A tyrosine on a strand of the target, a TfoX N-terminal domain-containing protein from Bacteroidota, marked the site for a 64-residue minibinder. Around it lay methionines, a phenylalanine and loops rich in lysine. All structures and effects described here were computed, not measured.

Target sequence: MAKNKTIYPHAERLETYKKLVSFFPLVEVKGATMPYTSVNGNMFSFLAKDGSMGIRMPETERENFLKKYEHGLFEAHGTVLKEYVTVPETLVNDLKKLRKFFEISLNYALSLKPKQVKKKEVSKK

Starting binder sequence: QSIEELIQALEDMGFEDFNLYPDLKAGADKANSMSEKKRKKLKSFLESVVAMAKEEIAEQEAQQ

The predicted pose of the binder on its target:
Amino acid sequence: MAKNKTIYPHAERLETYKKLVSFFPLVEVKGATMPYTSVNGNMFSFLAKDGSMGIRMPETERENFLKKYEHGLFEAHGTVLKEYVTVPETLVNDLKKLRKFFEISLNYALSLKPKQVKKKEVSKK
Amino acid sequence: QSIEELIQALEDMGFEDFNLYPDLKAGADKANSMSEKKRKKLKSFLESVVAMAKEEIAEQEAQQ
Repeated sequence: MAKNKTIYPHAERLETYKKLVSFFPLVEVKGATMPYTSVNGNMFSFLAKDGSMGIRMPETERENFLKKYEHGLFEAHGTVLKEYVTVPETLVNDLKKLRKFFEISLNYALSLKPKQVKKKEVSKK
Repeated sequence: QSIEELIQALEDMGFEDFNLYPDLKAGADKANSMSEKKRKKLKSFLESVVAMAKEEIAEQEAQQ
């Protein structure tokens, strides 16, 4: 019994997100407090605490998305995440369209220089 | 656990090369001009990002 999943408050949104990610064998949902996906250290999607979904996109696809859905970049409480679009409420359950956007996002992340969240140099003190 | 300390934690973990960092740093630099509500929410988001970064490090360490 998976008690003590104290972390993500929107269980139905998380289940939809997990289903979306399951279409992509290279990727798994990570994170307990903020579910997210990454590849080679490059994060490319996440669910925020309020249930909104951010998807990282290359510039051209980002511009196309914004024109089509008349929606803004992801804003995290006064901070604009310049490479992320917010999935509008009209799309958050449309897995067919989300799979297409996720594929674009994954391919973009794969094209980036690999990054690892490195252990900083160990303090010897 | 101030916003400044959370940003420092990301930097200590090498997270400044991560694509979210410049945007988060810019937000943190403006935190004093935000309302208390916005500042608290930014802090909560930063706490989530720090937790994510720690989970990534732990997973990488567990992978041989």

Initially, the binder's third helix laid Phe45 and Met52 against the target's hydrophobic residues, with Met52 on that tyrosine, Tyr36. Its second helix reached the target's Leu81 and Lys82. Each mutant was built on the running best and compared with it.

The first mutant, F18D with S48D, was strongly favored by the calculation and became the running best. In a binder loop, Phe18 had rested on the target's Met43, whereas Asp18 formed a salt bridge with Lys115. On helix 3, Asp48 kept the serine's contact with target Met34, adding a hydrogen bond to Thr33 and a salt bridge with Lys49. Both carboxylates plausibly suited the lysine-rich surface, although their contributions could not be separated.

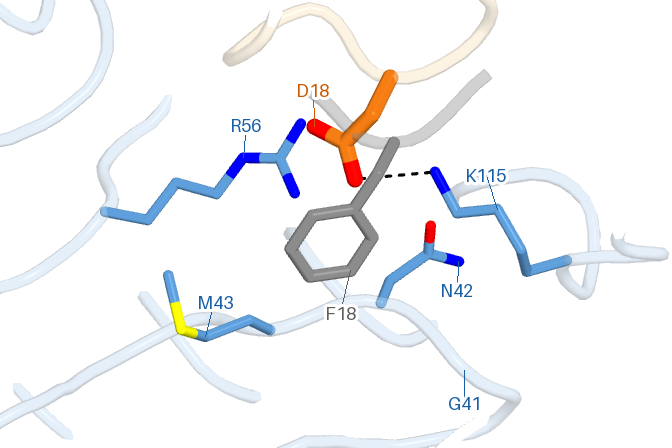
F18D near target Met43, Arg56 and Lys115, with the old side chain gray, the new one orange and target residues blue. Here and below, any dashes link polar atoms that lie close in one sampled model; the text counts only contacts that most of the models share.

With L24I, G27V and E59I, predicted binding was much weaker, and the mutant could not be placed reliably. Leu24 and Gly27 on helix 2 had only grazed the target's Thr79, while Glu59 on helix 3 had paired with target Lys30. Isoleucine cannot form that salt bridge, and β-branched residues can destabilize helices, but the cause remained uncertain.

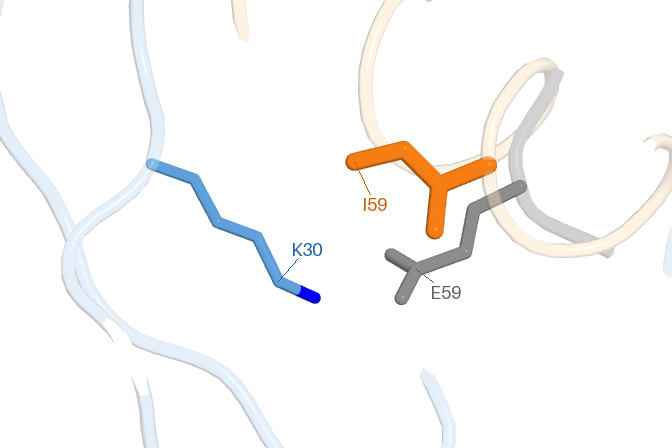
E59I beside target Lys30.

The combination of K30Q, K41T and D48Y sent computed binding sharply down. Gln30 on helix 2 made no lasting contact, and Thr41 on helix 3 retained the lysine's contact with target His77. Tyr48 spread across the target's Thr33, Met34, Ala48 and Lys49 but lacked the aspartate's hydrogen bond and salt bridge, for which broader packing was apparently no substitute.

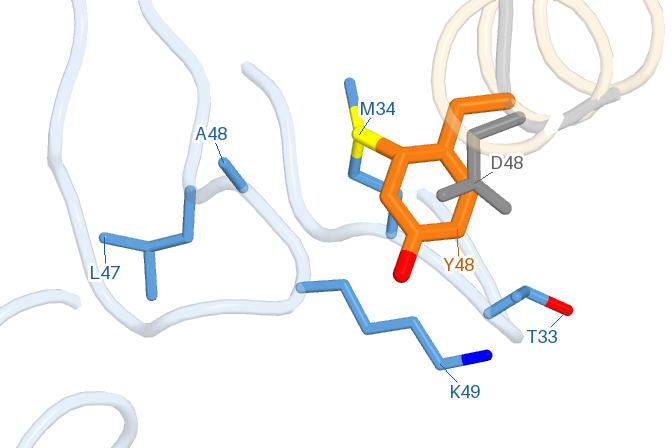
D48Y among target Thr33, Met34, Ala48 and Lys49.

Pairing K30Q with E56M was heavily disfavored by the calculation. Binder residue 30 had contributed little direct contact, but Glu56 on helix 3 had bridged to the target's Lys30 and hydrogen-bonded to Tyr36 and Ser38. Methionine merely lay against Tyr36 and Val117, so the loss of this polar network was the likelier cause.

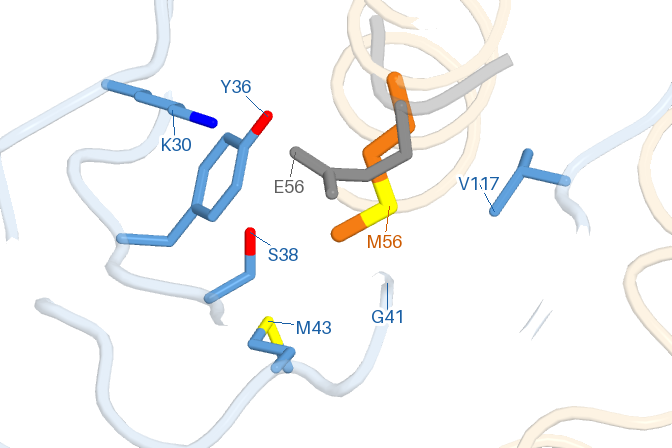
E56M near target Lys30, Tyr36, Ser38 and Val117.

For S44Y, F45E and Q64Y, predicted binding was far weaker, with no dependable binding arrangement. Ser44 and the terminal Gln64 had been peripheral. Phe45, however, had nestled among the target's Met34, Phe46, Ala76 and Leu81, where burying a charged glutamate would probably be costly.

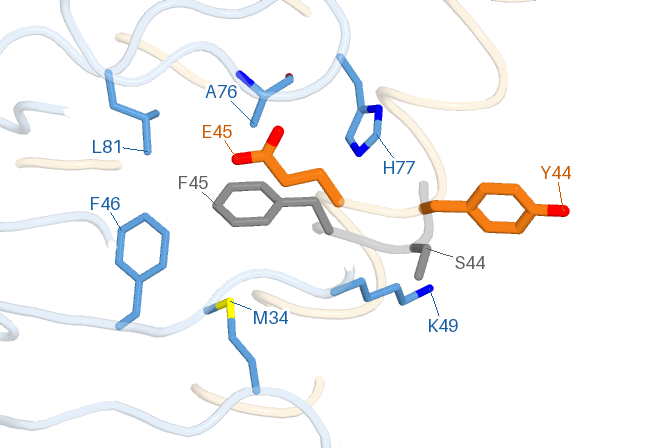
F45E and S44Y with target Met34, Phe46, Lys49, Ala76 and Leu81.

Computed binding went down steeply with L20R and D48S. On helix 2, Leu20 had touched the target's Leu81, whereas arginine lay on Met43, bringing positive charge to an already basic region. Restoring Ser48 kept the contact with target Met34 but gave up that position's bonds to Thr33 and Lys49. Either substitution could have been responsible.

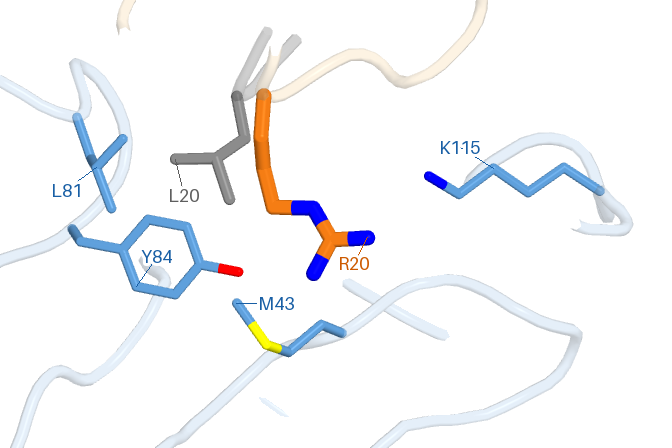
L20R near target Met43, Leu81, Tyr84 and Lys115.

The mutant carrying F15Y, E16M and E55H was favored by the calculation and became the running best, retaining both earlier aspartates. In the binder loop, Tyr15 settled against target Lys115, where Phe15 had lacked a stable contact; residue 16 had no regular partner before or after. On helix 3, Glu55 had hydrogen-bonded to the backbone of target Gly31, while His55 leaned on Lys30 and hydrogen-bonded to Tyr36. Rings pack well along lysine side chains, which may explain the shared gain.

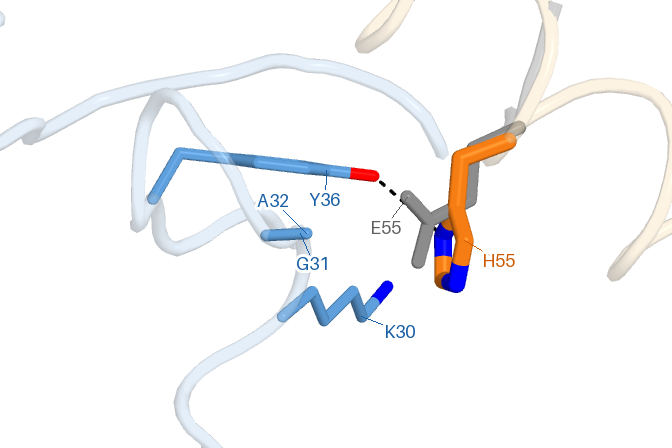
E55H beside target Lys30, Gly31 and Tyr36.

Introducing G14R and Q60R made predicted binding much weaker. Loop residue 14 stayed clear of the target. Gln60, late in helix 3, had hydrogen-bonded to the backbone of target Lys115 and Val117, but arginine kept only the Lys115 bond. Binder Asp18 also lost its salt bridges, which in the running best reached both Arg56 and Lys115. Extra positive charge may have been unwelcome near this basic segment.

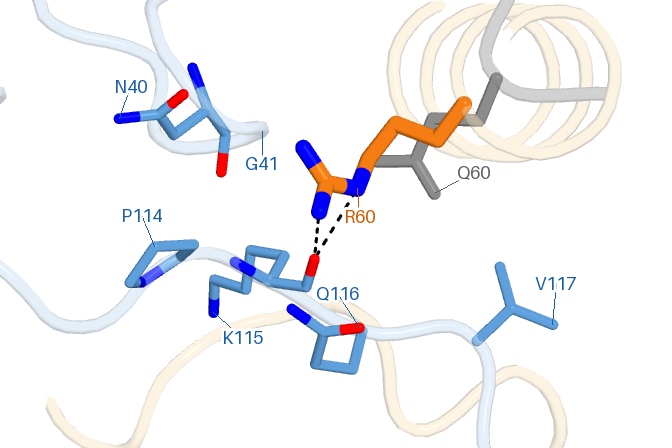
Q60R alongside target Lys115, Gln116 and Val117.

Together, D18N and E56M lowered computed binding greatly. Asparagine resembles aspartate in shape, yet Asn18 lost both salt bridges and only brushed the target's Met43. Met56 again touched target Tyr36 without the glutamate's bonds to Lys30, Tyr36 and Ser38. Removing two well-paired negative charges was a plausible explanation.

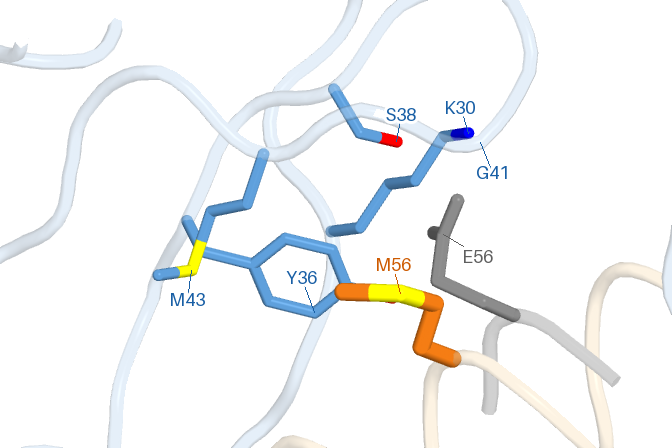
E56M with target Lys30, Tyr36 and Ser38.

The calculation strongly disfavored N19Q with K30L. Asn19 in the binder loop had hydrogen-bonded to target Glu83, while the longer glutamine scarcely reached Lys82. Leu30 found no partner. Binder Asp18 and Asp23 lost their bridges to target Arg56 and Lys82, respectively, suggesting that the disturbance had spread to neighboring residues.

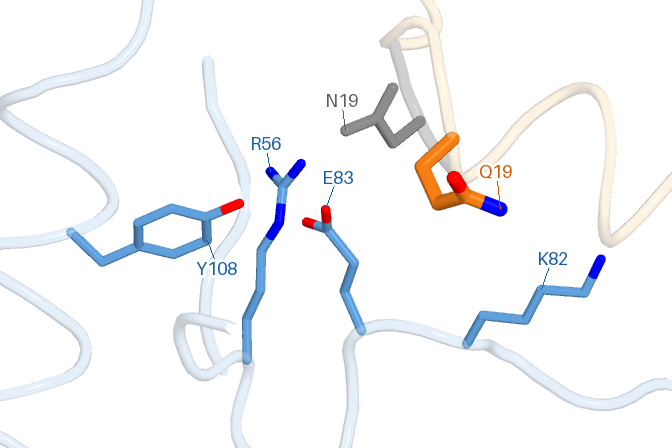
N19Q near target Arg56, Lys82 and Glu83.

With G14Y, L42I and E59L, predicted binding was weaker. Tyr14 gained a contact with target Lys118, and Ile42 on helix 3 sat closer against His77 than leucine had. Leu59 still touched target Lys30 and removed a like charge near Glu28, but gave up the salt bridge. That loss may have outweighed the gains, as may the separation of binder Phe45 from target Leu81.

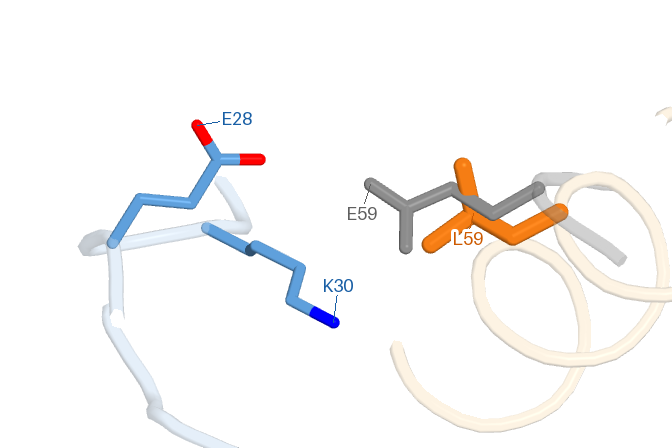
E59L with target Glu28 and Lys30.

Computed binding fell a long way with Y15R, L24F and K41Y. Phe24 packed against the target's Thr79 and Leu81 more fully than leucine had, and Tyr41 preserved the contact with His77. Arg15, however, lost the tyrosine's hold on target Lys115, possibly through repulsion, and binder Asp18 also stopped packing against that lysine.

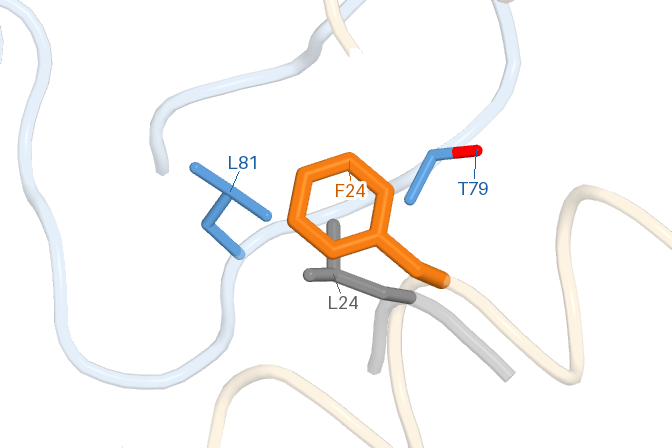
L24F beside target Thr79 and Leu81.

L20Q with M52I was disfavored by a wide margin in the calculation. Gln20 left the target's Leu81 for Arg56 and Tyr84, and binder Asp18 lost its bridge to Arg56. Ile52 kept methionine's contacts with target Tyr36 and Met43 and added Met34, so the contacts pointed more toward position 20, without isolating it.

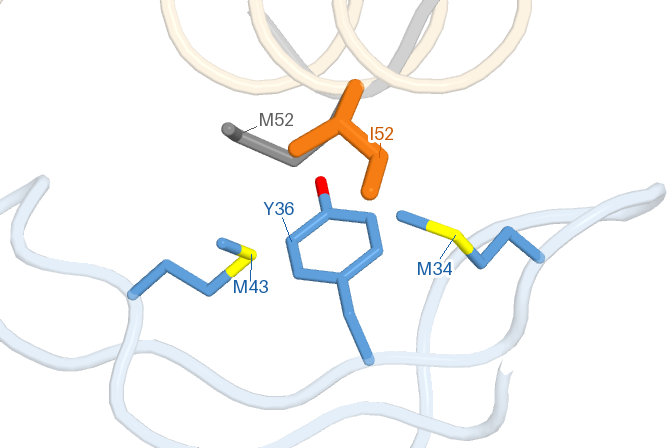
M52I among target Met34, Tyr36 and Met43.

Predicted binding was much weaker for L20I, D48S and M52R, which yielded no trustworthy complex. The substitutions reshaped the side chain facing target Leu81, removed the carboxylate paired with Lys49, and put a charge where methionine had met Tyr36 and Met43. Any of these might have unsettled the interface.

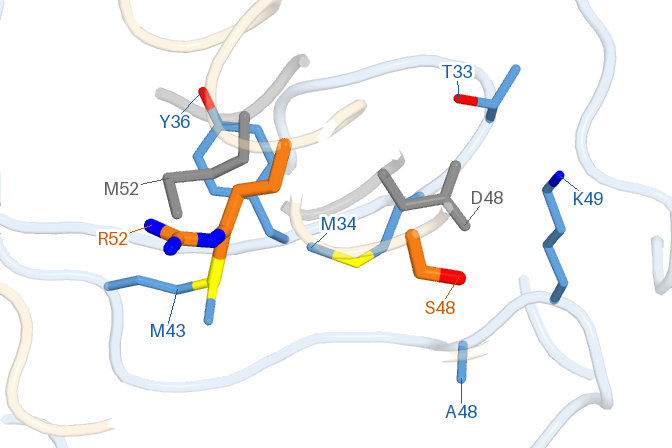
M52R and D48S with target Thr33, Met34, Tyr36, Met43 and Lys49.

The substitutions G14L, G27A and K38R drove computed binding far down and left the binder's position uncertain. Gly14 had made no regular contact, Gly27 had skimmed target Thr79, and Lys38 on helix 3 had rested on His77. These sparse contacts did not explain so large an effect.

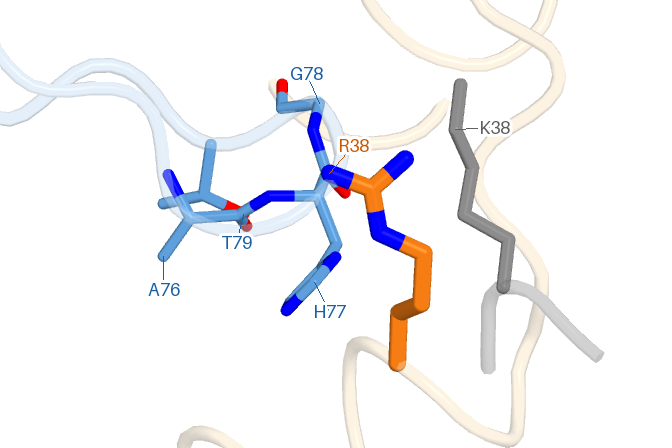
K38R, overlaid on the earlier design's pose, near target Ala76, His77 and Thr79.

D18L combined with D48N was strongly disfavored by the calculation. Leu18 only grazed target Lys115, forfeiting the bridges to it and Arg56. Asn48 kept both the hydrogen bond to target Thr33 and the contact with Met34, but not the bridge to Lys49. This suggested that charge itself mattered at one or both positions.

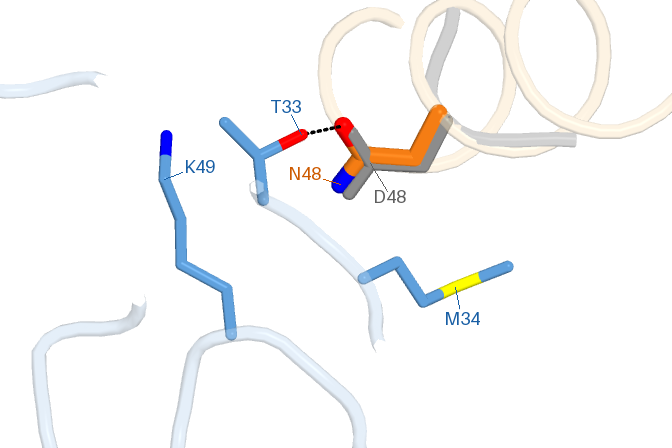
D48N beside target Thr33, Met34 and Lys49.

For L20D, D48N and Q64F, computed binding went down markedly. The binder shifted, and Asp20, replacing the leucine on target Leu81, took over the bridges to Arg56 and Lys115 from Asp18. The added acid thus seemed only to compete for existing partners. Asn48 retained just its contact with target Met34, and Phe64 engaged nothing consistently.

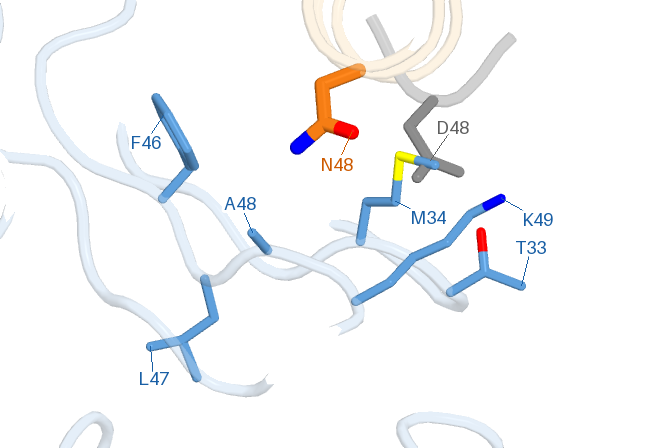
D48N near target Thr33, Met34, Phe46 and Lys49.

G14Q and E59W gave weaker predicted binding. Gln14 came just within reach of target Lys118. Trp59 lay along target Lys30 but, like leucine, could not pair with its charge. In the binder loop, Tyr15 left target Lys115 and Asp18 lost its bridge to Arg56, so either region could have contributed.

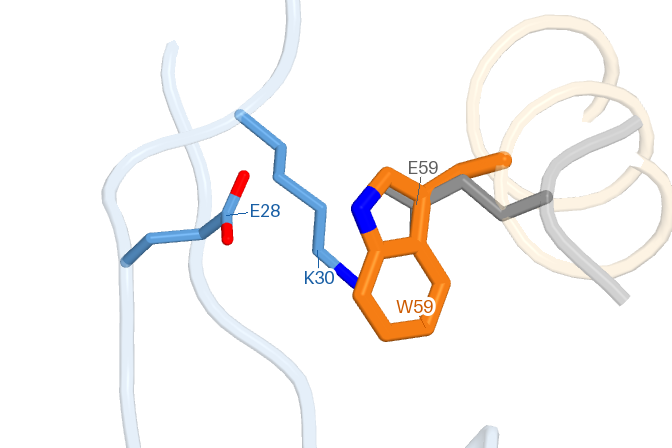
E59W with target Glu28 and Lys30.

With D23Y, S44W and H55W, computed binding dropped substantially. Tyr23 on helix 2 still covered target Val80, Leu81 and Lys82, but lost the aspartate's salt bridge and backbone hydrogen bond to Lys82. Trp44 leaned on target Lys49, which serine had hardly touched, and Trp55 widened histidine's contacts while losing the hydrogen bond to Tyr36. Aromatic bulk apparently did not repay the missing polar bonds.

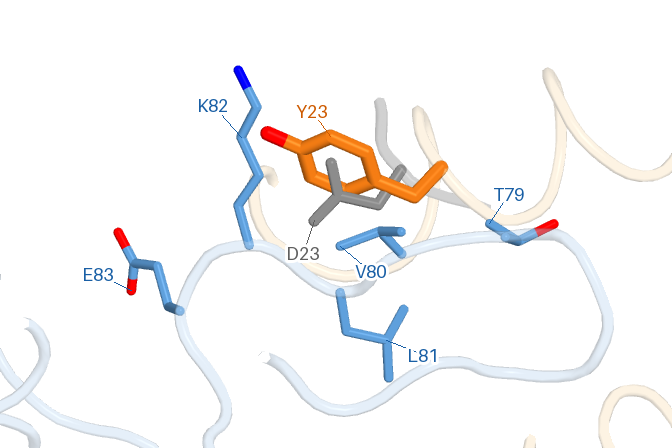
D23Y against target Val80, Leu81 and Lys82.

The best design overall therefore carried F15Y, E16M, F18D, S48D and E55H. Its interface was modelled with confidence, and its predicted binding was much stronger than that of the starting design.

Final binder sequence: QSIEELIQALEDMGYMDDNLYPDLKAGADKANSMSEKKRKKLKSFLEDVVAMAKHEIAEQEAQQ

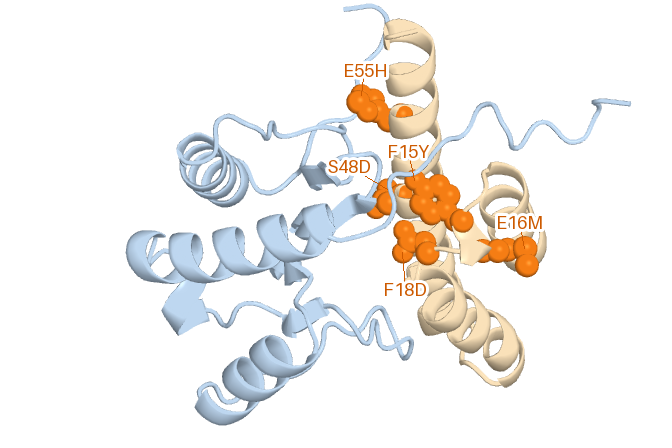
The final complex, with the target pale blue, the binder pale orange and side chains that differ from the start as orange spheres.

Although no substitution was tested alone, the predictions favored a hydrophobic center bordered by well-placed acids. At the center, binder Phe45 met target Phe46, Ala76 and Leu81, Leu20 also met Leu81, and Met52 covered Tyr36 and Met43. Around them, the favored carboxylates were Asp18 for target Arg56 and Lys115, Asp23 for Lys82, Asp48 for Lys49, and Glu56 and Glu59 for Lys30. Binder Asn19, His55 and Gln60 supplied hydrogen bonds to target Glu83, Tyr36 and the backbone of Lys115 and Val117, respectively, while the ring of Tyr15 rested on Lys115.

The predictions argued against neutralizing those acids, even with similar amides, against putting charge into the hydrophobic center, and against adding arginine near the target's Lys115. Larger side chains were not favored when their extra packing came at the expense of salt bridges and hydrogen bonds.